The starting design was a 94-residue helical minibinder against a DUF3558 domain-containing protein from an Actinomycetes bacterium. All structures and binding outcomes here were computed, and none was measured.

Target sequence: MFKKFALSVLVLALLTACGSTPTQVSAISYRPPLDCNETNVLAALPSELTNAMYIPTQWQPADGTDLKVILDGGGIACTYGVQQAEIGATVSWVKDKSGLFGSRIAAWKGQGFEETSLPGVTADRIFVITADAMNAREIHSWSANILVKGNWIQVSASYVYKNSEATELVNAAISSLRS

Starting binder: MSEEEDELLAELEEELEDVDPNSPRAAREAEGIVHEILVLLNASDVADSPEAEELKEYLRSVIPPGGAASGPGAMKKAIEQALEAIREFRRAMR

Predicted complex (target, then binder):
């Protein structure tokens, strides 16, 4: 009589091992907004910009621009502001697929963007350029390229004069990512 | 469009034509000139015309604010497209 079948060991091993739940850690995946009317950006514009609104634009960007790259990557771009005064912000979002953000860095540095941090902003990488009007044709603008939560976010604003003024706008852009 | 407003637009068109697309500042200069054109059109006697609205939307698309990270070839093409649109508008509105 072969009580040494160790049948209890096989049964326990099979039952307990097969019952184990896979150790799967779900990372939160963030994606661009689907609609410019459903972002947090308009509400983040300064209250002094009375009558600011979403400005619908049928984008036809020139080849080789960041906007063309963003839209071809399945991204979205949105402009908000006071159209009559041409004051406001343009924000665009795209998933950072295949090192897309990293591939742009050399071009940004060639344009005078500098890598930095922004007060009150949590992001993986931030490149900023501020250009005051240095001649009669240039306008003031503030621009940033941001890698955060697996997305490339590009922000431009005519009402931002220094990095400390960008916090609310940039955080609104980041919080507009969908999870 | 008044003769004075058209003369201002002609000056801005010429400034845009004179932008050196090989300059590292080309995108910033073109953006600034386009911004002045948009402000001029908004203040003009044709501000509410469909032609002015079409031109403004096209210029914002071709030379978008803060997003024109281009090589010289793409910058040159964007400027040429903007100039063609401005010239067509001026002919229509003379």
């Amino acid at each position: 009589m072969f009580k040494k079948f160790a049948l209890s060991v096989l049964v326990l091993a099979l039952l307990t091992a097969c019952g184990s739940t896979p150790t799967q850690v779900s990372a939160i995946s963030y994606r661009p907004p689907l609609d410019c009317n459903e972002t947090n950006v308009l509400a983040a514009l300064p209250s002094e910009l009375t009558n600011a609104m979403y400005i619908p634009t049928q984008w036809q960007p020139a080849d080789g621009t960041d906007l063309k790259v963003i839209l071809d990557g399945g991204g979205i771009a949105c402009t908000y502001g006071v159209q009559q005064a041409e004051i406001g912000a343009t924000v665009s979002w795209v998933k950072d697929k295949s090192g897309l953000f990293g591939s742009r860095i050399a071009a940004w540095k060639g344009q005078g963007f500098e890598e930095t941090s922004l007060p009150g902003v949590t992001a993986d990488r931030i490149f900023v350029i501020t250009a005051d009007a240095m001649n009669a044709r240039e306008i003031h603008s503030w621009s940033a390229n941001i890698l955060v939560k697996g997305n490339w976010i590009q922000v431009s604003a005519s009402y931002v004069y220094k990095n400390s003024e960008a916090t609310e706008l940039v955080n609104a852009a980041i919080s507009s990512l969908r999870s | 469009m008044s003769e004075e407003e058209d003369e201002l637009l002609a000056e801005l068109e010429e400034e845009l034509e004179d932008v050196d697309p090989n300059s590292p500042r080309a995108a910033r200069e073109a953006e600034g000139i386009v911004h002045e054109i948009l402000v001029l059109l908004n203040a003009s006697d044709v501000a509410d015309s469909p032609e002015a609205e079409e031109l403004k939307e096209y210029l914002r698309s071709v030379i978008p604010p803060g997003g024109a990270a281009s090589g010289p070839g793409a910058m040159k093409k964007a400027i040429e497209q903007a100039l063609e649109a401005i010239r067509e508008f001026r002919r229509a509105m003379r």

The binder's second helix lay across the target, with Arg25 and Arg28 near one end. Arg25 formed a salt bridge with target Glu138, while binder His35, Leu38, Val39 and Asn42 gathered around target Glu86. From the third helix, Arg60 also paired with that glutamate, and Ser61 rested on target Trp59 and Gln60. The following binder loop touched target Gly64 and Leu67. Each trial made swaps in the baseline, the best binder up to that point.

## Trial 1: positions 63 and 65

Ile63Phe and Pro65Leu changed the loop after the third helix. Ile63 had no stable target contact, and Pro65 only grazed target Thr90 and Ser156. The pair was predicted to improve binding greatly and became the baseline.

The binder shifted, and Leu65 packed against target Thr79, Glu86, Ile87 and Gly88, with backbone hydrogen bonds to Thr90. Leucine offers a branched nonpolar side chain and the backbone NH that proline lacks, which may have anchored the loop. Phe63 made no lasting contact, though an indirect contribution remained possible.

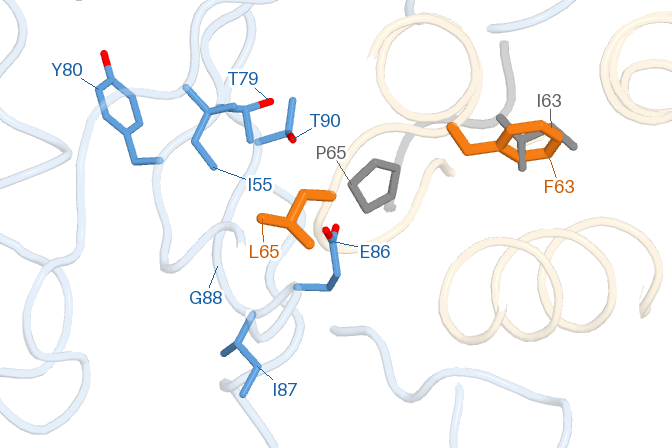
Pro65Leu and Ile63Phe near target Thr79, Glu86, Ile87, Gly88 and Thr90, with the old binder laid onto the new pose, old side chains in gray, new ones in orange and target residues in blue. In every panel, a dashed line is a polar contact in that particular model; some don't hold up in repeat predictions, and the text doesn't count them.

## Trial 2: positions 42 and 64

Asn42Lys replaced a residue that hydrogen-bonded to target Gln83, Gln84 and Glu86, and Pro64Tyr replaced one resting on target Trp59 and Thr90. Together they were predicted to impair binding severely, so the baseline stood.

Lys42 traded its predecessor's network for a salt bridge to target Glu86. Tyr64 kept the proline's partners and added target Leu67 and Gln154. The new contacts may not have made up for losing asparagine's hydrogen bonds or proline's rigidity.

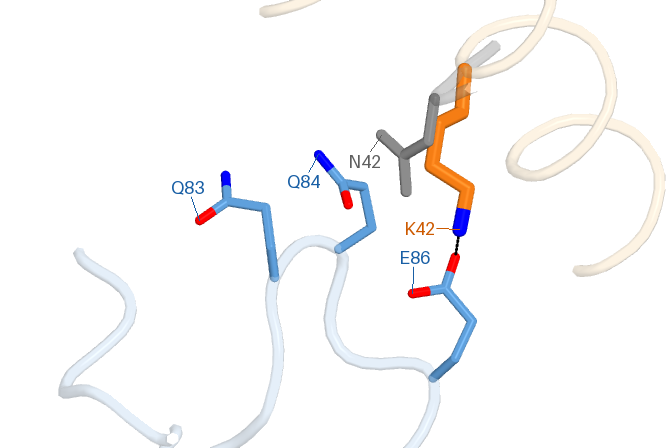
Asn42Lys beside target Gln83, Gln84 and Glu86.

## Trial 3: positions 33 and 64

Ile33Val shortened a side chain that brushed target Arg137, while Pro64Phe removed the proline lying on target Trp59 and Thr90. A large impairment of binding was predicted, and neither swap was kept.

Val33 touched the target as lightly as before. Phe64 held only target Thr90, and neighboring Leu65 lost target Thr79 and Glu86, suggesting that the proline helped position the leucine.

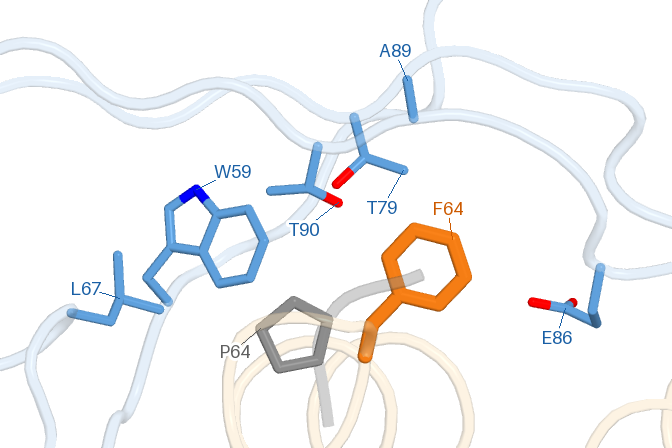
Pro64Phe among target Trp59, Leu67, Thr79, Glu86 and Thr90.

## Trial 4: positions 29 and 64

Glu29Asp shortened an acid that lay against the like-charged target Glu138. Pro64Ile put a branched side chain at the contact with target Trp59 and Thr90. This design was predicted to impair binding sharply and was dropped.

Asp29 remained near the same negative charge. The pose moved, Ile64 made only glancing contacts, and Leu65 again lost target Thr79. Proline's constraint on the backbone seemed to matter more than bulk, although it was never replaced alone.

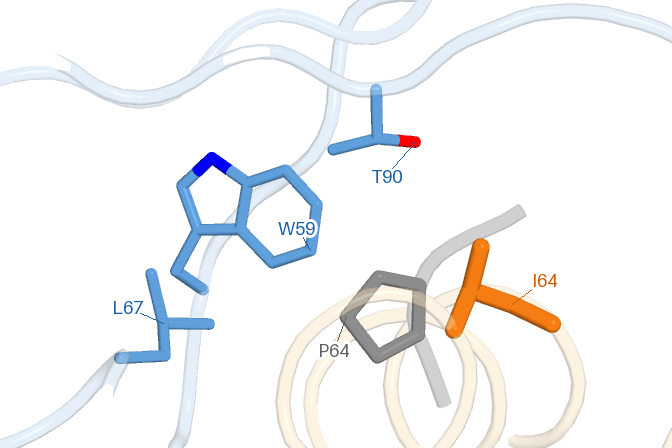
Pro64Ile near target Trp59, Leu67 and Thr90.

## Trial 5: positions 43 and 58

Ala43Leu enlarged a second-helix residue with no regular target contact, and Tyr58Asn removed a third-helix ring that leaned on target Gln60. Predicted binding was essentially unchanged, and the baseline stayed.

Leu43 found no partner, while Asn58 just reached target Gln60. The ring's packing appeared dispensable, unless the two swaps offset each other.

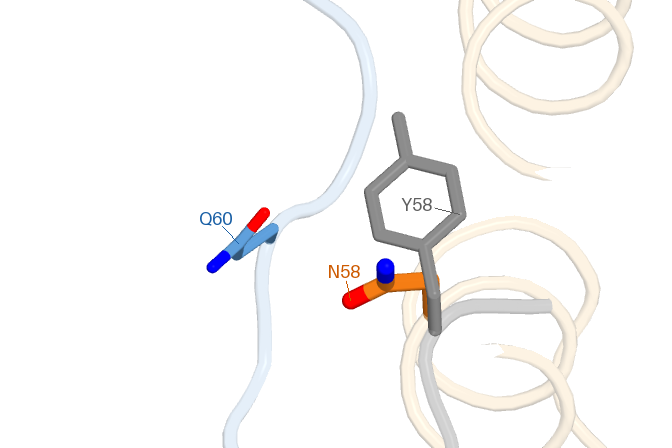
Tyr58Asn next to target Gln60.

## Trial 6: positions 12 and 60

Leu12Phe altered a first-helix residue that skimmed target Arg137. Arg60Tyr replaced the arginine that packed on target Gln83 and paired with Glu86. The swaps were predicted to impair binding and were discarded.

Phe12 had no persistent contact. Tyr60 stayed against target Gln83 and hydrogen-bonded to its backbone, but a neutral ring could not supply the salt bridge, a plausible source of the loss.

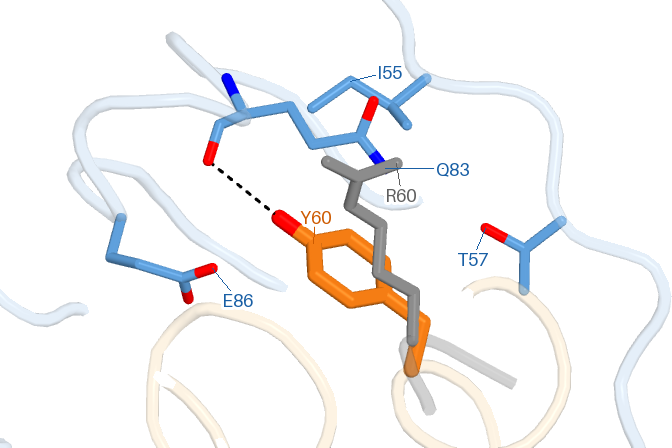
Arg60Tyr with target Ile55, Thr57, Gln83 and Glu86.

## Trial 7: positions 29 and 60

Glu29Tyr removed the acid beside target Glu138, and Arg60Ile removed the base that contacted target Gln83 and Glu86. The combination was predicted to impair binding, leaving the baseline in place.

Tyr29 packed on target Arg137 and Glu138 without charge repulsion. Ile60 retained only target Gln83, however, and binder Asn42 lost its hydrogen bonds to target Gln84 and Glu86. Weakening this polar cluster probably outweighed any benefit at position 29.

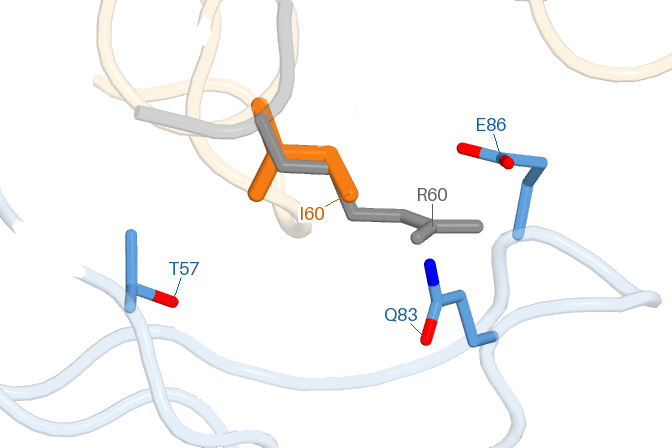
Arg60Ile near target Thr57, Gln83 and Glu86.

## Trial 8: positions 12 and 67

Leu12Arg changed the light contact with target Arg137, and Gly67Leu changed a loop residue whose backbone hydrogen-bonded to target Ser156. These were predicted to impair binding heavily and were not retained.

Arg12 brought a positive charge close to the target's arginine, while Leu67 of the binder lost steady contact with the target. Either repulsion or the loss of glycine's backbone freedom could have been responsible.

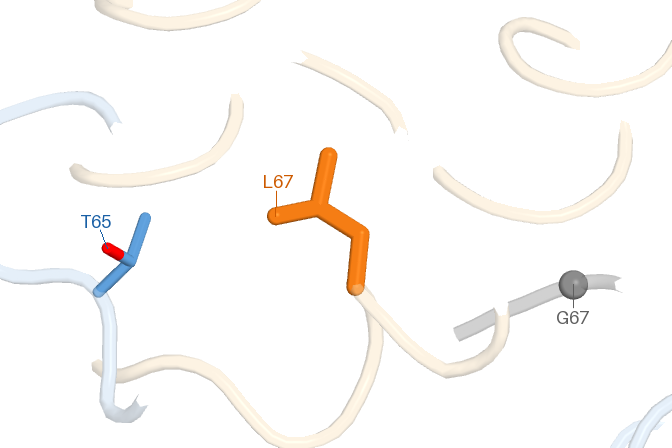
Gly67Leu and target Thr65, with the old binder laid onto the new pose.

## Trial 9: positions 68 and 75

Ala68Gly in the loop and Met75Leu in the fourth helix both replaced residues without a consistent target contact. They were predicted to improve binding, and both entered the baseline.

Gly68 lightly touched target Ser143 and Ser156, and Leu75 stayed clear of the target. Elsewhere, binder Arg25 and His35 gained hydrogen bonds to the backbones of target Asp132 and Ala85, respectively. A more flexible loop may have settled better, but those bonds had also appeared in trial 5, so the contacts explained little.

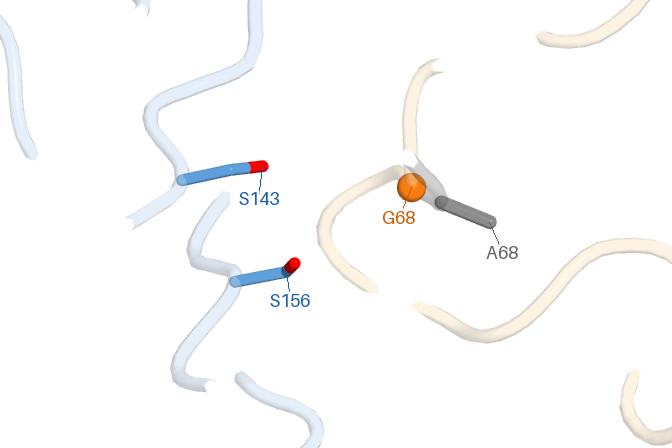
Ala68Gly beside target Ser143 and Ser156.

## Trial 10: positions 38 and 78

Leu38Ala trimmed a side chain lying on target Glu86, and Ala78Ile enlarged one that grazed target Ala62. The pair was predicted to impair binding and was set aside.

Ala38 still touched target Glu86, and Ile78 packed on target Ala62. Yet binder Asn42 and Arg60 both lost their bonds to the glutamate. Leucine may have supported that cluster, or the larger isoleucine may have nudged it out of register.

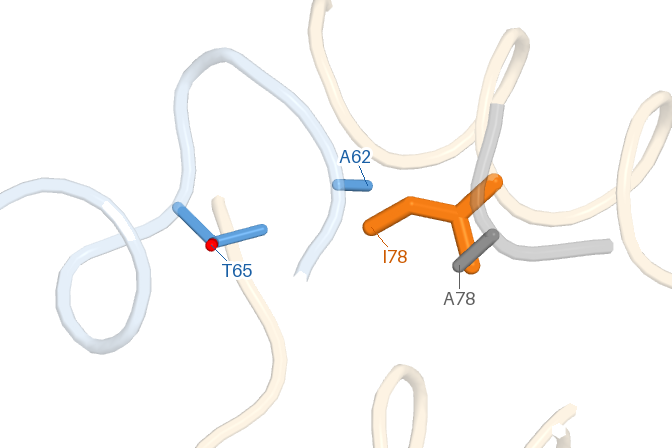
Ala78Ile near target Ala62 and Thr65.

## Trial 11: positions 25 and 60

Arg25Ile removed an arginine that contacted target Asp132 and Met134 and paired with Glu138. Arg60Gln removed the one paired with target Glu86. The prediction was a severe impairment of binding, and the baseline held.

Ile25 made no stable contact. Gln60 of the binder hydrogen-bonded to target Gln83 and Glu86, but carried no charge. Losing salt bridges at two separate acidic sites likely accounted for the size of the drop.

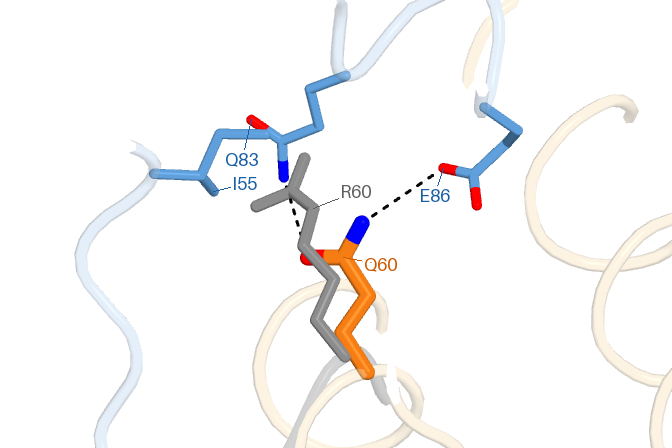
Arg60Gln with target Ile55, Gln83 and Glu86.

## Trial 12: positions 15 and 58

Glu15Leu replaced a first-helix acid that now formed a salt bridge with target Arg137. Tyr58Phe took the hydroxyl off the ring resting on target Gln60. Together they were predicted to impair binding and went no further.

Leu15 packed on the arginine without pairing charges, and Phe58 kept the ring's contact. Binder Gln81 lost a hydrogen bond to the backbone of target Gln60. These changes did not single out a cause.

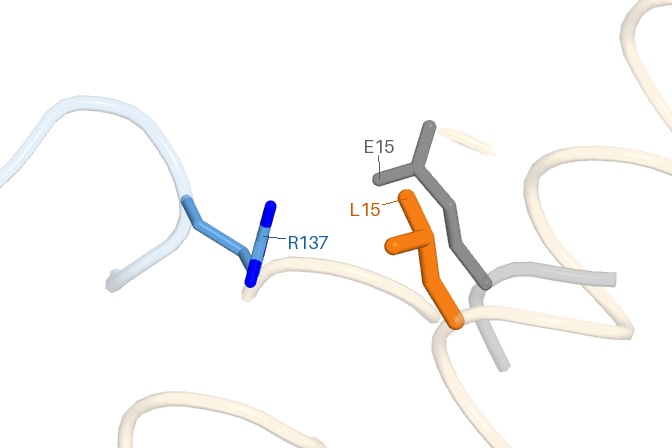
Glu15Leu beside target Arg137.

## Trial 13: positions 38 and 66

Leu38Trp added bulk over target Glu86, while Gly66Pro replaced a loop glycine that shared a backbone hydrogen bond with target Ala157. Binding was predicted to be greatly impaired, so both were rejected.

Trp38 spread across target Gln83, Gln84 and Glu86. Pro66 touched target Ser141 but lost the backbone bond. Proline has no amide hydrogen and restricts the chain, which probably suited this position poorly, though the tryptophan may have contributed.

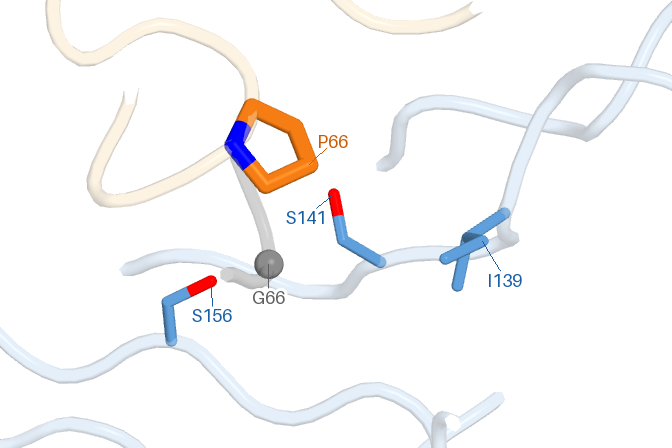
Gly66Pro near target Ile139, Ser141 and Ser156, with the old binder laid onto the new pose.

## Trial 14: positions 28 and 32

Arg28Glu reversed the charge of a residue contacting target Ala131, Asp132, Glu138 and Ile139. Gly32Asp added an acid where glycine had skimmed target Arg137, Glu138 and Ile139. The two were predicted to impair binding, and the baseline remained.

Glu28 kept only target Ala131, and Asp32 pressed against target Glu138. Adding negative charge beside an already acidic loop was the likely problem.

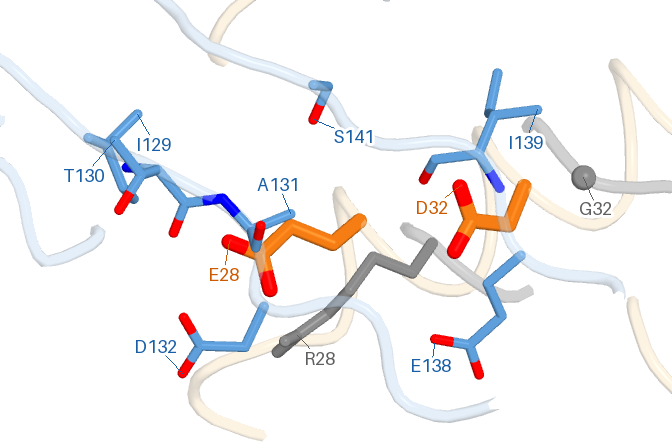
Arg28Glu and Gly32Asp near target Ala131, Asp132, Glu138 and Ile139.

## Trial 15: positions 15 and 39

Glu15Ala removed the salt bridge partner of target Arg137, and Val39Ile lengthened a side chain that only brushed target Gln84, Ala85 and Glu86. An improvement in binding was predicted, making this the baseline.

Ile39 packed on target Ala85 and Glu86, perhaps because its extra carbon closed a gap. Binder Ser61 and Val62 also gained packing on target Gln60. Ala15 scarcely reached the arginine, so that salt bridge seemed nonessential, and its loss alone was unlikely to explain trial 12.

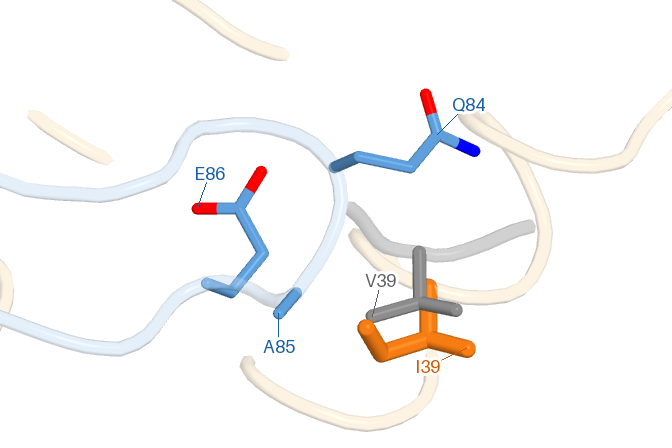
Val39Ile against target Gln84, Ala85 and Glu86.

## Trial 16: positions 57 and 66

Glu57Gln neutralized a third-helix residue lightly touching target Pro56, Thr57 and Gln58. Gly66Ile replaced the glycine bonded to the backbone of target Ala157. The pair was predicted to impair binding strongly and was not adopted.

Gln57 gained hydrogen bonds to the target backbone, and Ile66 packed on target Ser143 and Ser156. However, the bond to target Ala157 disappeared, the pose shifted, and binder Arg25 and Arg28 lost contacts. As with proline, the loop seemed to need glycine's small size and flexibility.

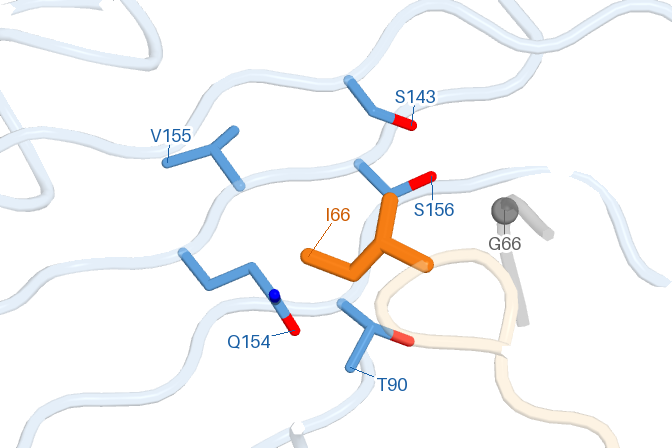
Gly66Ile near target Thr90, Ser143 and Ser156, with the old binder laid onto the new pose.

## The resulting design

The best design came from trial 15 and carried Glu15Ala, Val39Ile, Ile63Phe, Pro65Leu, Ala68Gly and Met75Leu. It was predicted to bind far better than the start, with a confidently modelled interface.

Final binder: MSEEEDELLAELEEALEDVDPNSPRAAREAEGIVHEILILLNASDVADSPEAEELKEYLRSVFPLGGGASGPGALKKAIEQALEAIREFRRAMR

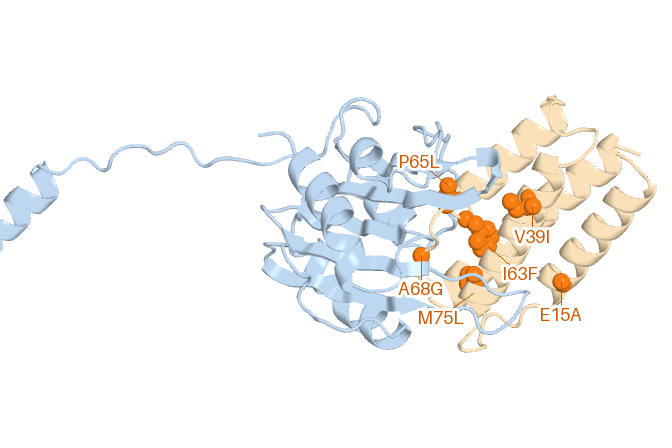
The whole final complex, with the target in pale blue, the binder in pale orange and side chains that differ from the start as orange spheres.

## What the target wants

Because swaps came in pairs, individual preferences remained inferences. The predictions favored a binder loop fitted closely to the target's strands: rigid Pro64 on target Trp59 and Thr90, nonpolar Leu65 packed near target Thr79 and Ile87 with its backbone bonded to Thr90, and glycines at 66 and 67 bonding to target Ala157 and Ser156.

They also favored positive partners for two acidic sites. Target Glu86 was best served by binder Arg60, with hydrogen-bonding Asn42 and His35 and medium-sized nonpolar Leu38 and Ile39 around it. The target's Asp132 and Glu138 were best met by binder Arg25 and Arg28.

The predictions argued against replacing Pro64, adding side chains at binder positions 66 and 67, neutralizing Arg60, or introducing like charges beside target Arg137 and Glu138. Extra contacts from larger side chains did not compensate when backbone hydrogen bonds or the bonds to target Glu86 were lost.